The binder covered a mostly helical surface of the ribosomal processing cysteine protease Prp from Eubacterium, where exposed hydrophobic side chains lie beside a polar patch of asparagines and serines, with acidic residues at the edges. It was a 74-residue minibinder with three helices. All structures and effects on binding were computed with a model, not measured.

Target sequence: MTNITFYKTNNSFVGFRVLGHSGYAEEGSDIVCAGISVLTINFINSVDSFTNDKFILNENPDKALIEFKFKSKSSEQSQLLFKSLALGLNDLYEENRDFISLDYKEV

Starting binder sequence: SRERQLRRLLALAAFHGDDFEPAFELILRRRRRRIAEAEDAGDDSEALRLHKQQLENFEEAFEAVRAALEEQQQ

Structure prediction before any mutation:
């Protein structure tokens, strides 16, 4: 099971956490895990390419952990990119409900 | 930098193995479809322009990763 949490403050995205090793147990699980990774890295690279927003990225491969946090208030462009990420991850969630948990948390 | 962005993608390719390319292509296909649908609906917003730029970068990144992986196979 891969656990995805989006962090929000006053209706603005401030970060996310992807946690959980899907492993190689099921072929469908493996490609879903790869899709989550592609979406999250594309988001991170897009923030780098299209904004000047600063962030902290924490990774722990042993736990299949990726954690992203903006250092300060993010740009309007970053919020649009975040919404696109959330839509893509929601599509994966709806197709793979046994393998993905998707949640929003006010911080 | 483009080099750091490519390194992140290559690390994922190594981690996910044979699942990486099909997953990448699936995400590209879905994004192309969403953008096409928005254009057909008459969307000309700044959000759509950003998402189109993002798609172009994503396609370029995919080609760069594939080229790097082919070079490693020699």

In the starting design, helix 1 ran along target residues C33 to S49. Helix 2 covered the target's A34, V38 and L39 and formed salt bridges with its D91 and E95, while helix 3 lay against its F50, L80 and L81. Each mutant was made from the best design so far and compared with it, and all changes refer to binder positions.

F20->Y/A47->F was predicted to bind worse than the starting design and was dropped. The phenylalanine at 47 extended the contact with target L80 to S84 and L87, but the tyrosine at 20 lost the contact with target V38. Its hydroxyl may have been poorly suited to that nonpolar spot.

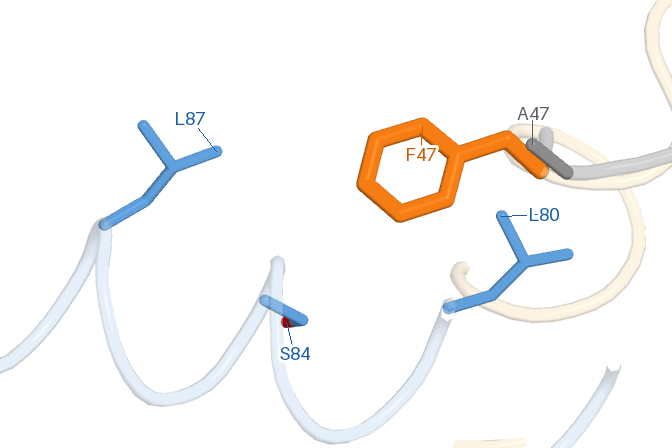
A47->F near target L80, S84 and L87, with the old side chain in gray, the new one in orange and target residues in blue. In every panel, a dashed line is a polar contact in that particular model; some don't hold up in repeat predictions, and the text doesn't count them.

With Q53->A/N57->Q, the modelled interface improved, and this mutant became the best design so far. Both positions stayed against target F50, and the glutamine at 57, one methylene longer than asparagine, added a hydrogen bond to target S49. Binder Q54 also gained contact with F50. The extra reach is a plausible cause, although the two changes were not separated.

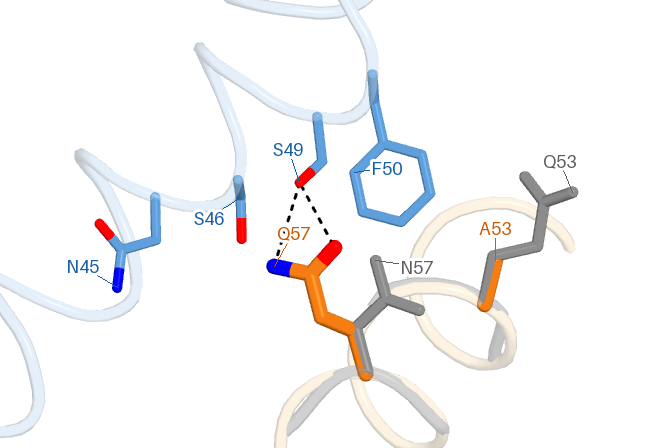
N57->Q and Q53->A beside target N45, S46, S49 and F50.

Predicted affinity was much lower for F15->M/A23->V, which was discarded. The methionine lost the contact that binder F15 had made with target S22. The valine kept target A34 and added I31, but a branched side chain may have been too bulky where the two helices approach closely.

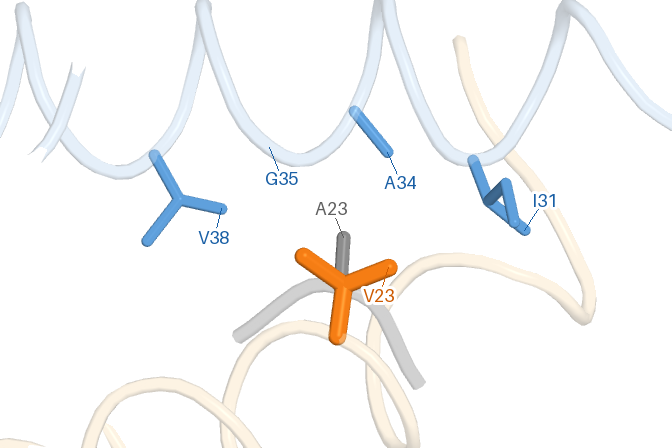
A23->V among target I31, A34, G35 and V38.

R31->Q/Q57->L left predicted binding about the same and was not adopted. Position 31 gave up its hydrogen bond to target S84, and the leucine at 57 lost the one to target S49 while still resting on F50. Neither bond appeared essential, so nonpolar contact with F50 may be enough at 57.

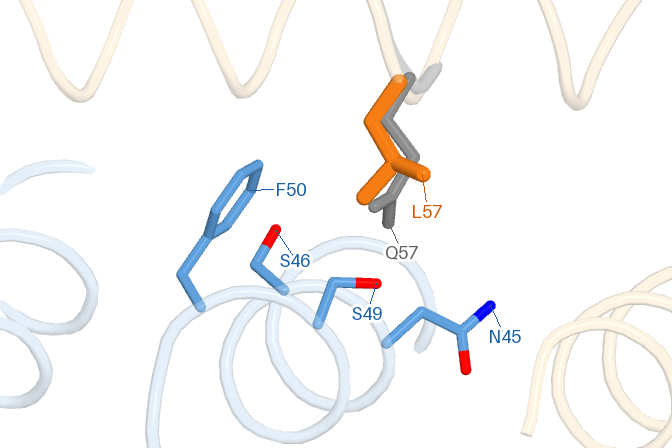
Q57->L beside target N45, S46, S49 and F50.

The modelled interface deteriorated sharply with A23->W/L50->F/Q54->R, which was rejected. The binder could not be placed reliably, so its new contacts were unknown. Previously, binder A23 had faced target A34, L50 had nestled among target F50, Q77, L80 and L81, and Q54 had hydrogen-bonded to target S46. Enlarging all three probably overcrowded the interface.

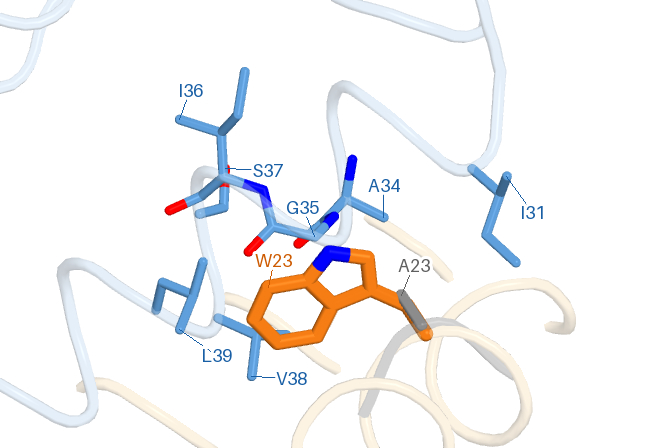
A23->W laid onto the earlier design's pose, with target I31 and A34 through L39.

F20->M/H51->L/A61->E was predicted to bind better and was carried forward as the best design so far. The flexible methionine kept the contact with target V38, and the leucine at 51 lay against hydrophobic target L80, where histidine had touched S84. The glutamate reached from a previously unengaged position to hydrogen-bond with target N42 and N45, whose amides are good donors for a carboxylate. Binder R31 and Q54 also bonded to N42, giving up target S84 and S46, respectively. No single change could be credited.

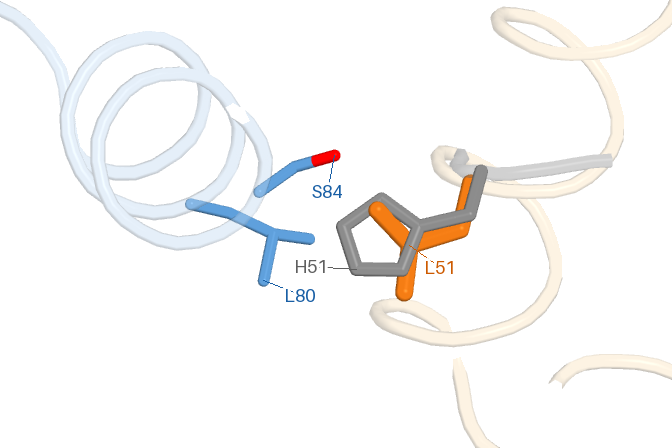
H51->L next to target L80 and S84.

No clear shift in predicted affinity followed from S1->G/Q5->R/L12->W, and it was not kept. The glycine only grazed target D48. The arginine formed a salt bridge with D48 as binder R8 lost its own, which suggested an exchange with little net gain. The tryptophan left target S37, kept I41, spread onto N60, P61 and A64 to I66, and hydrogen-bonded to E59, yet this broader footprint brought no evident benefit.

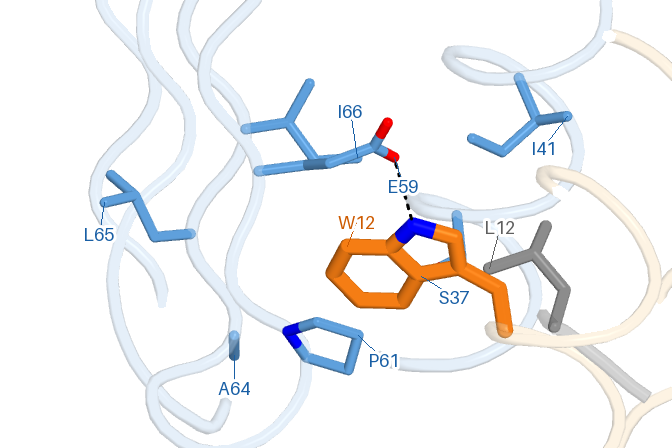
L12->W with target S37, I41, E59, P61, A64, L65 and I66.

R31->M/L50->P/F58->V was expected to hurt binding severely and was discarded. The methionine lost the hydrogen bond to target N42, and the valine no longer reached target V38. The proline retained only L80 of the target pocket that leucine had filled, and binder L51, A53 and Q54 also lost hydrophobic contacts. Proline lacks a backbone NH and may have distorted helix 3.

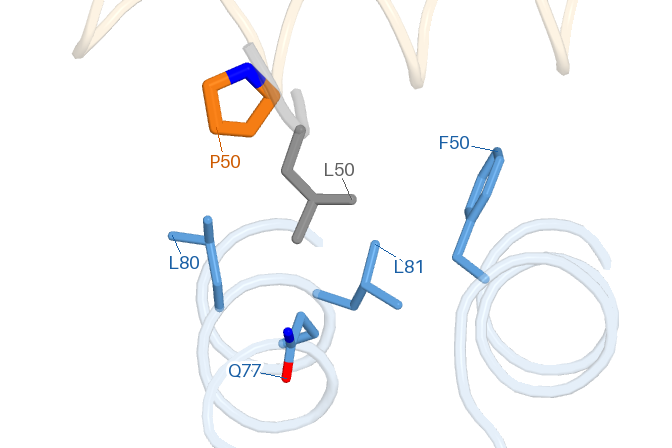
L50->P among target F50, Q77, L80 and L81.

R30->H/L51->H/E61->A lowered predicted affinity and was set aside. The shorter, mostly neutral histidine at 30 lost the salt bridge to target E95, the histidine at 51 only brushed target L80 and S84, and the alanine could not hydrogen-bond to target N42 or N45. Any of these losses could have contributed.

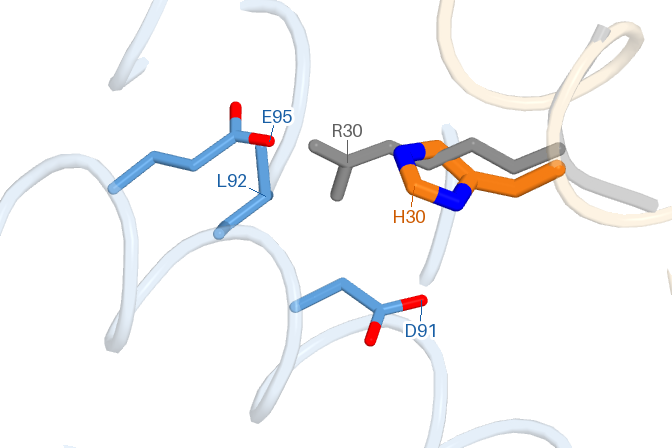
R30->H facing target D91, L92 and E95.

For Q5->E/H16->M/A47->L, binding was predicted to be far worse, and the changes were dropped. The glutamate kept contacts with target N45 and S49 but put a negative charge near D48. The methionine retained only target A34, losing histidine's contact with C33 and its hydrogen bond to S37. The leucine made just marginal contact with target L80, S84 and L87, while binder L50 lost target F50 and Q77. Charge repulsion and the loss of the histidine were both plausible causes.

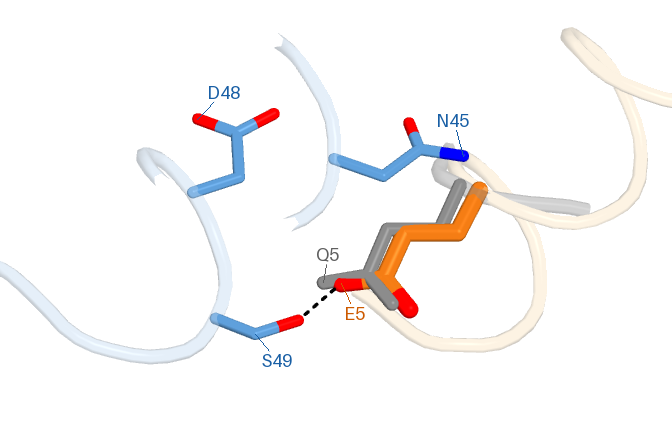
Q5->E near target N45, D48 and S49.

The modelled interface deteriorated with D19->A/Q54->A, so neither change was retained. The alanine at 19 stayed against target S29 and D30 but lost a hydrogen bond to the D30 backbone. At 54, alanine could not replace glutamine's hydrogen bonds to target N42 and S84 and only skimmed L81. That site appeared to suit a longer side chain with a polar tip.

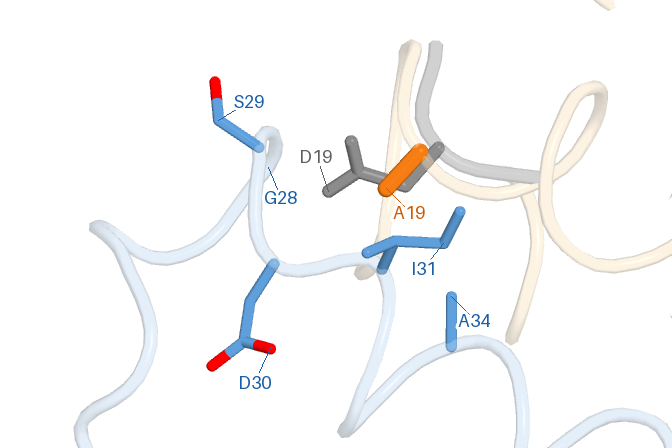
D19->A beside target G28 through I31 and A34.

A large fall in predicted affinity accompanied F24->W/R34->V/Q57->Y, which was rejected. The tryptophan still touched target V38, and the tyrosine kept target N45, S49 and F50 but lost the hydrogen bond to S46. The valine lost both the salt bridge with target D91 and the contact with L87. Arginine suits that site with its nonpolar stem and charged tip, although crowding by the new rings may also have mattered.

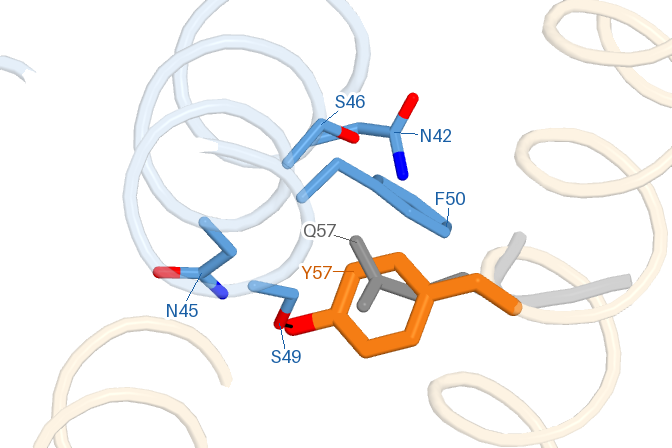
Q57->Y with target N42, N45, S46, S49 and F50.

Q5->R/D19->A was predicted to bind about as well as the best design so far, which stayed in place. The arginine lay against target N45 and D48 without a salt bridge and kept the hydrogen bond to S49. The alanine again lost the bond to target D30, but its backbone bonded to that of target G28. Since removing the aspartate was tolerated here, Q54->A seemed the likelier cause of the earlier decline.

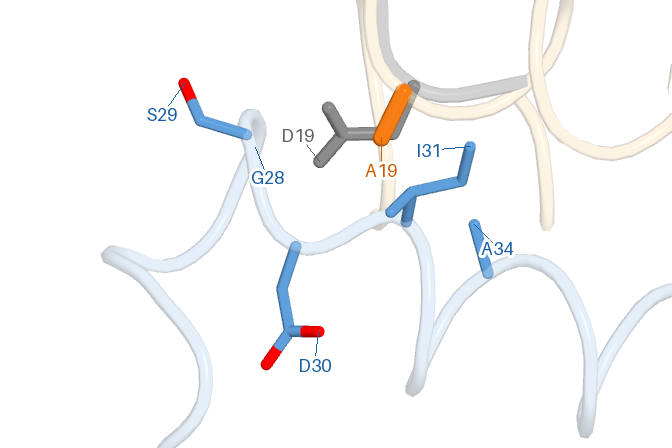
D19->A near target G28, S29, D30, I31 and A34.

Predicted affinity was also essentially unchanged for Q5->R/F58->L, which was not taken up. The arginine formed a salt bridge with target D48, while the smaller leucine kept target N42 but lost V38. Either both effects were minor or they offset each other.

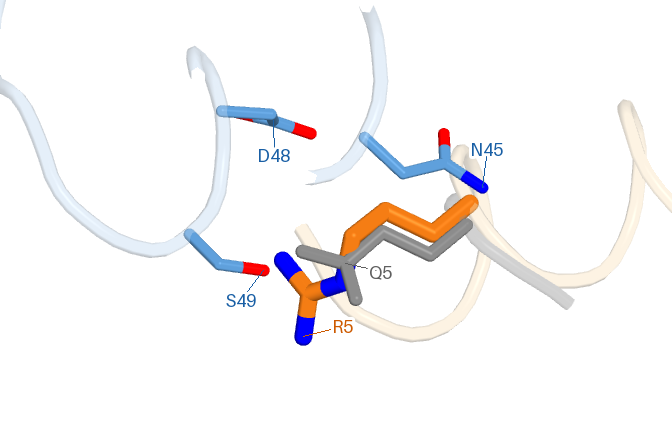
Q5->R beside target N45, D48 and S49.

With Q5->R/L12->W, the modelled interface neither improved nor deteriorated appreciably, and the pair was not adopted. The tryptophan again traded target S37 for the region from E59 to I66. The new arginine paired with target D48, and binder R8 switched its salt bridge from D48 to E59. As in the version that included S1->G, the wider contact gave no predicted advantage.

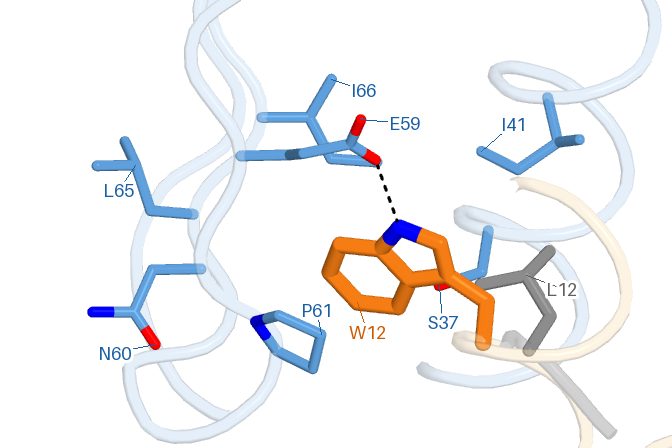
L12->W among target S37, I41, E59, N60, P61, L65 and I66.

M20->F/R30->H/A53->Q was predicted to bind much worse and was discarded. The two reversions, at 20 and 53, kept their contacts with target V38 and F50, but the histidine again lost the salt bridge to target E95. Nearby, binder L51 lost target L80, and Q57 lost target N45 and S46. Both mutants carrying R30->H had declined, which pointed to a role for the salt bridge without isolating it.

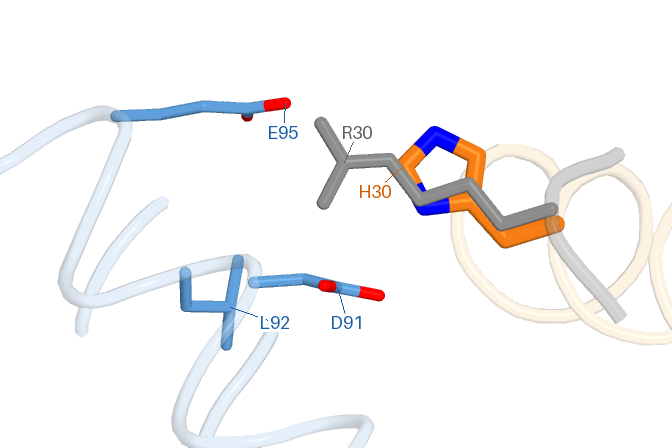
R30->H near target D91, L92 and E95.

L12->W/D19->A was expected to hurt binding and was dropped. Here the tryptophan stayed on target S37 and I41 and added only I66, while the alanine again exchanged the bond to target D30 for a backbone bond to G28. Binder R8 lost its salt bridge to target D48, as in every mutant with this tryptophan. Each change had been tolerated alongside Q5->R, so that arginine may have compensated.

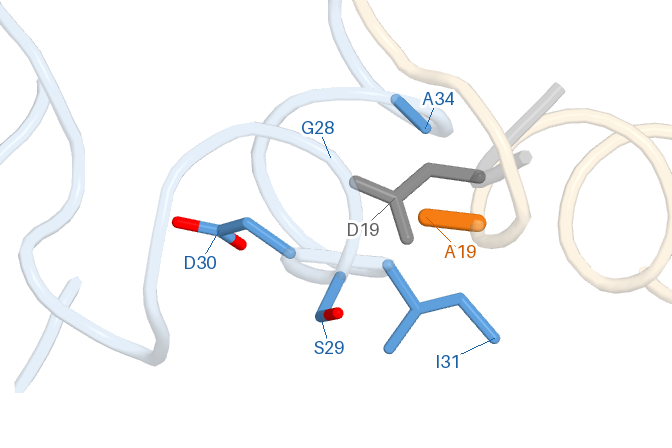
D19->A with target G28 through I31 and A34.

P22->Y/L26->I made little difference to predicted binding and was not retained. The tyrosine settled against target I31, which proline had only grazed, and the isoleucine lost a marginal contact with target L92. Both positions appeared peripheral.

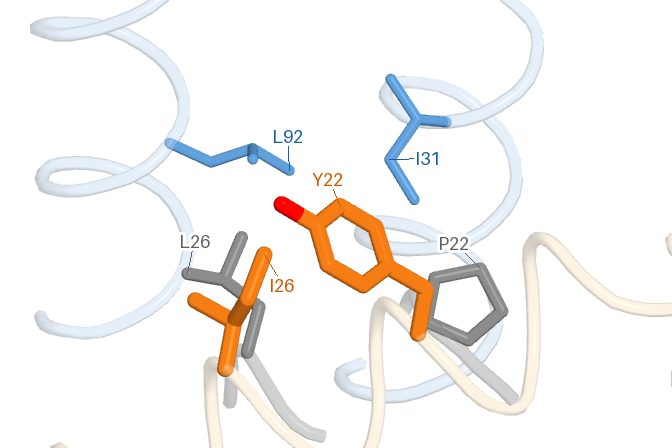
P22->Y and L26->I with target I31 and L92.

Predicted affinity dropped steeply with A23->L/R34->T/L51->Q, which was rejected. The leucine pressed against target I31 and G35 as well as A34, the threonine lost target D91 and L87, and the glutamine lost target L80. Helix 1 also rearranged its contacts, with binder Q5 and R8 losing hydrogen bonds to target S49 and N45, respectively. Crowding at 23 and the lost arginine at 34 both fitted the earlier results.

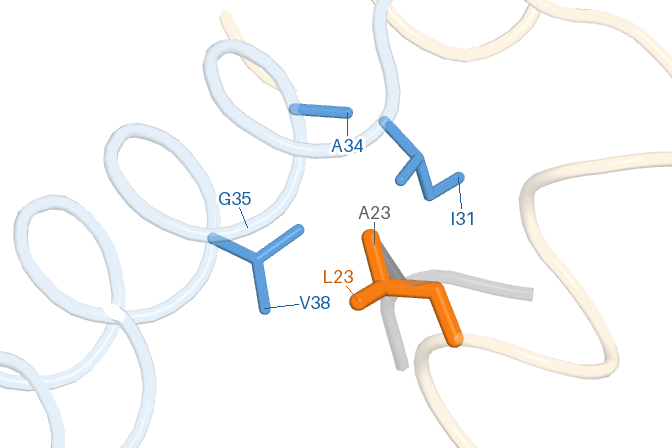
A23->L against target I31, A34, G35 and V38.

The best design overall carried F20->M/H51->L/Q53->A/N57->Q/A61->E. It was predicted to bind better than the starting design, and its interface was modelled with confidence.

Final binder sequence: SRERQLRRLLALAAFHGDDMEPAFELILRRRRRRIAEAEDAGDDSEALRLLKAQLEQFEEEFEAVRAALEEQQQ

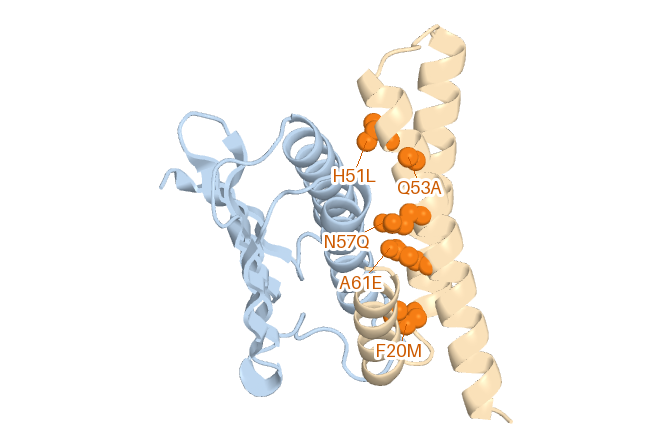
The final complex, with the target in pale blue, the binder in pale orange and side chains that differ from the start as orange spheres.

The predictions favored a binder that covers two hydrophobic patches on Prp with well-fitted nonpolar side chains. Binder M20, F24, I27 and F58 surrounded target V38, while L50, L51 and A53 covered the patch formed by target F50, L80 and L81. Between these, longer polar side chains were preferred, with binder Q54, Q57 and E61 bonding to target N42, N45, S46, S49 and S84, although leucine was tolerated at 57. At the edges, the favored design placed R8, R30 and R34 opposite target D48, E95 and D91, and H16 against target S37.

The predictions argued against anything larger than alanine at binder position 23, proline or phenylalanine at 50, shortening Q54 or the arginines at 30 and 34, and possibly an acidic residue near target D48. Added aromatic bulk at 12, 22 or 47 made more contact, but no mutant carrying it had higher predicted affinity. Because every mutant combined several changes, these preferences remain inferences, best supported where different mutants agreed.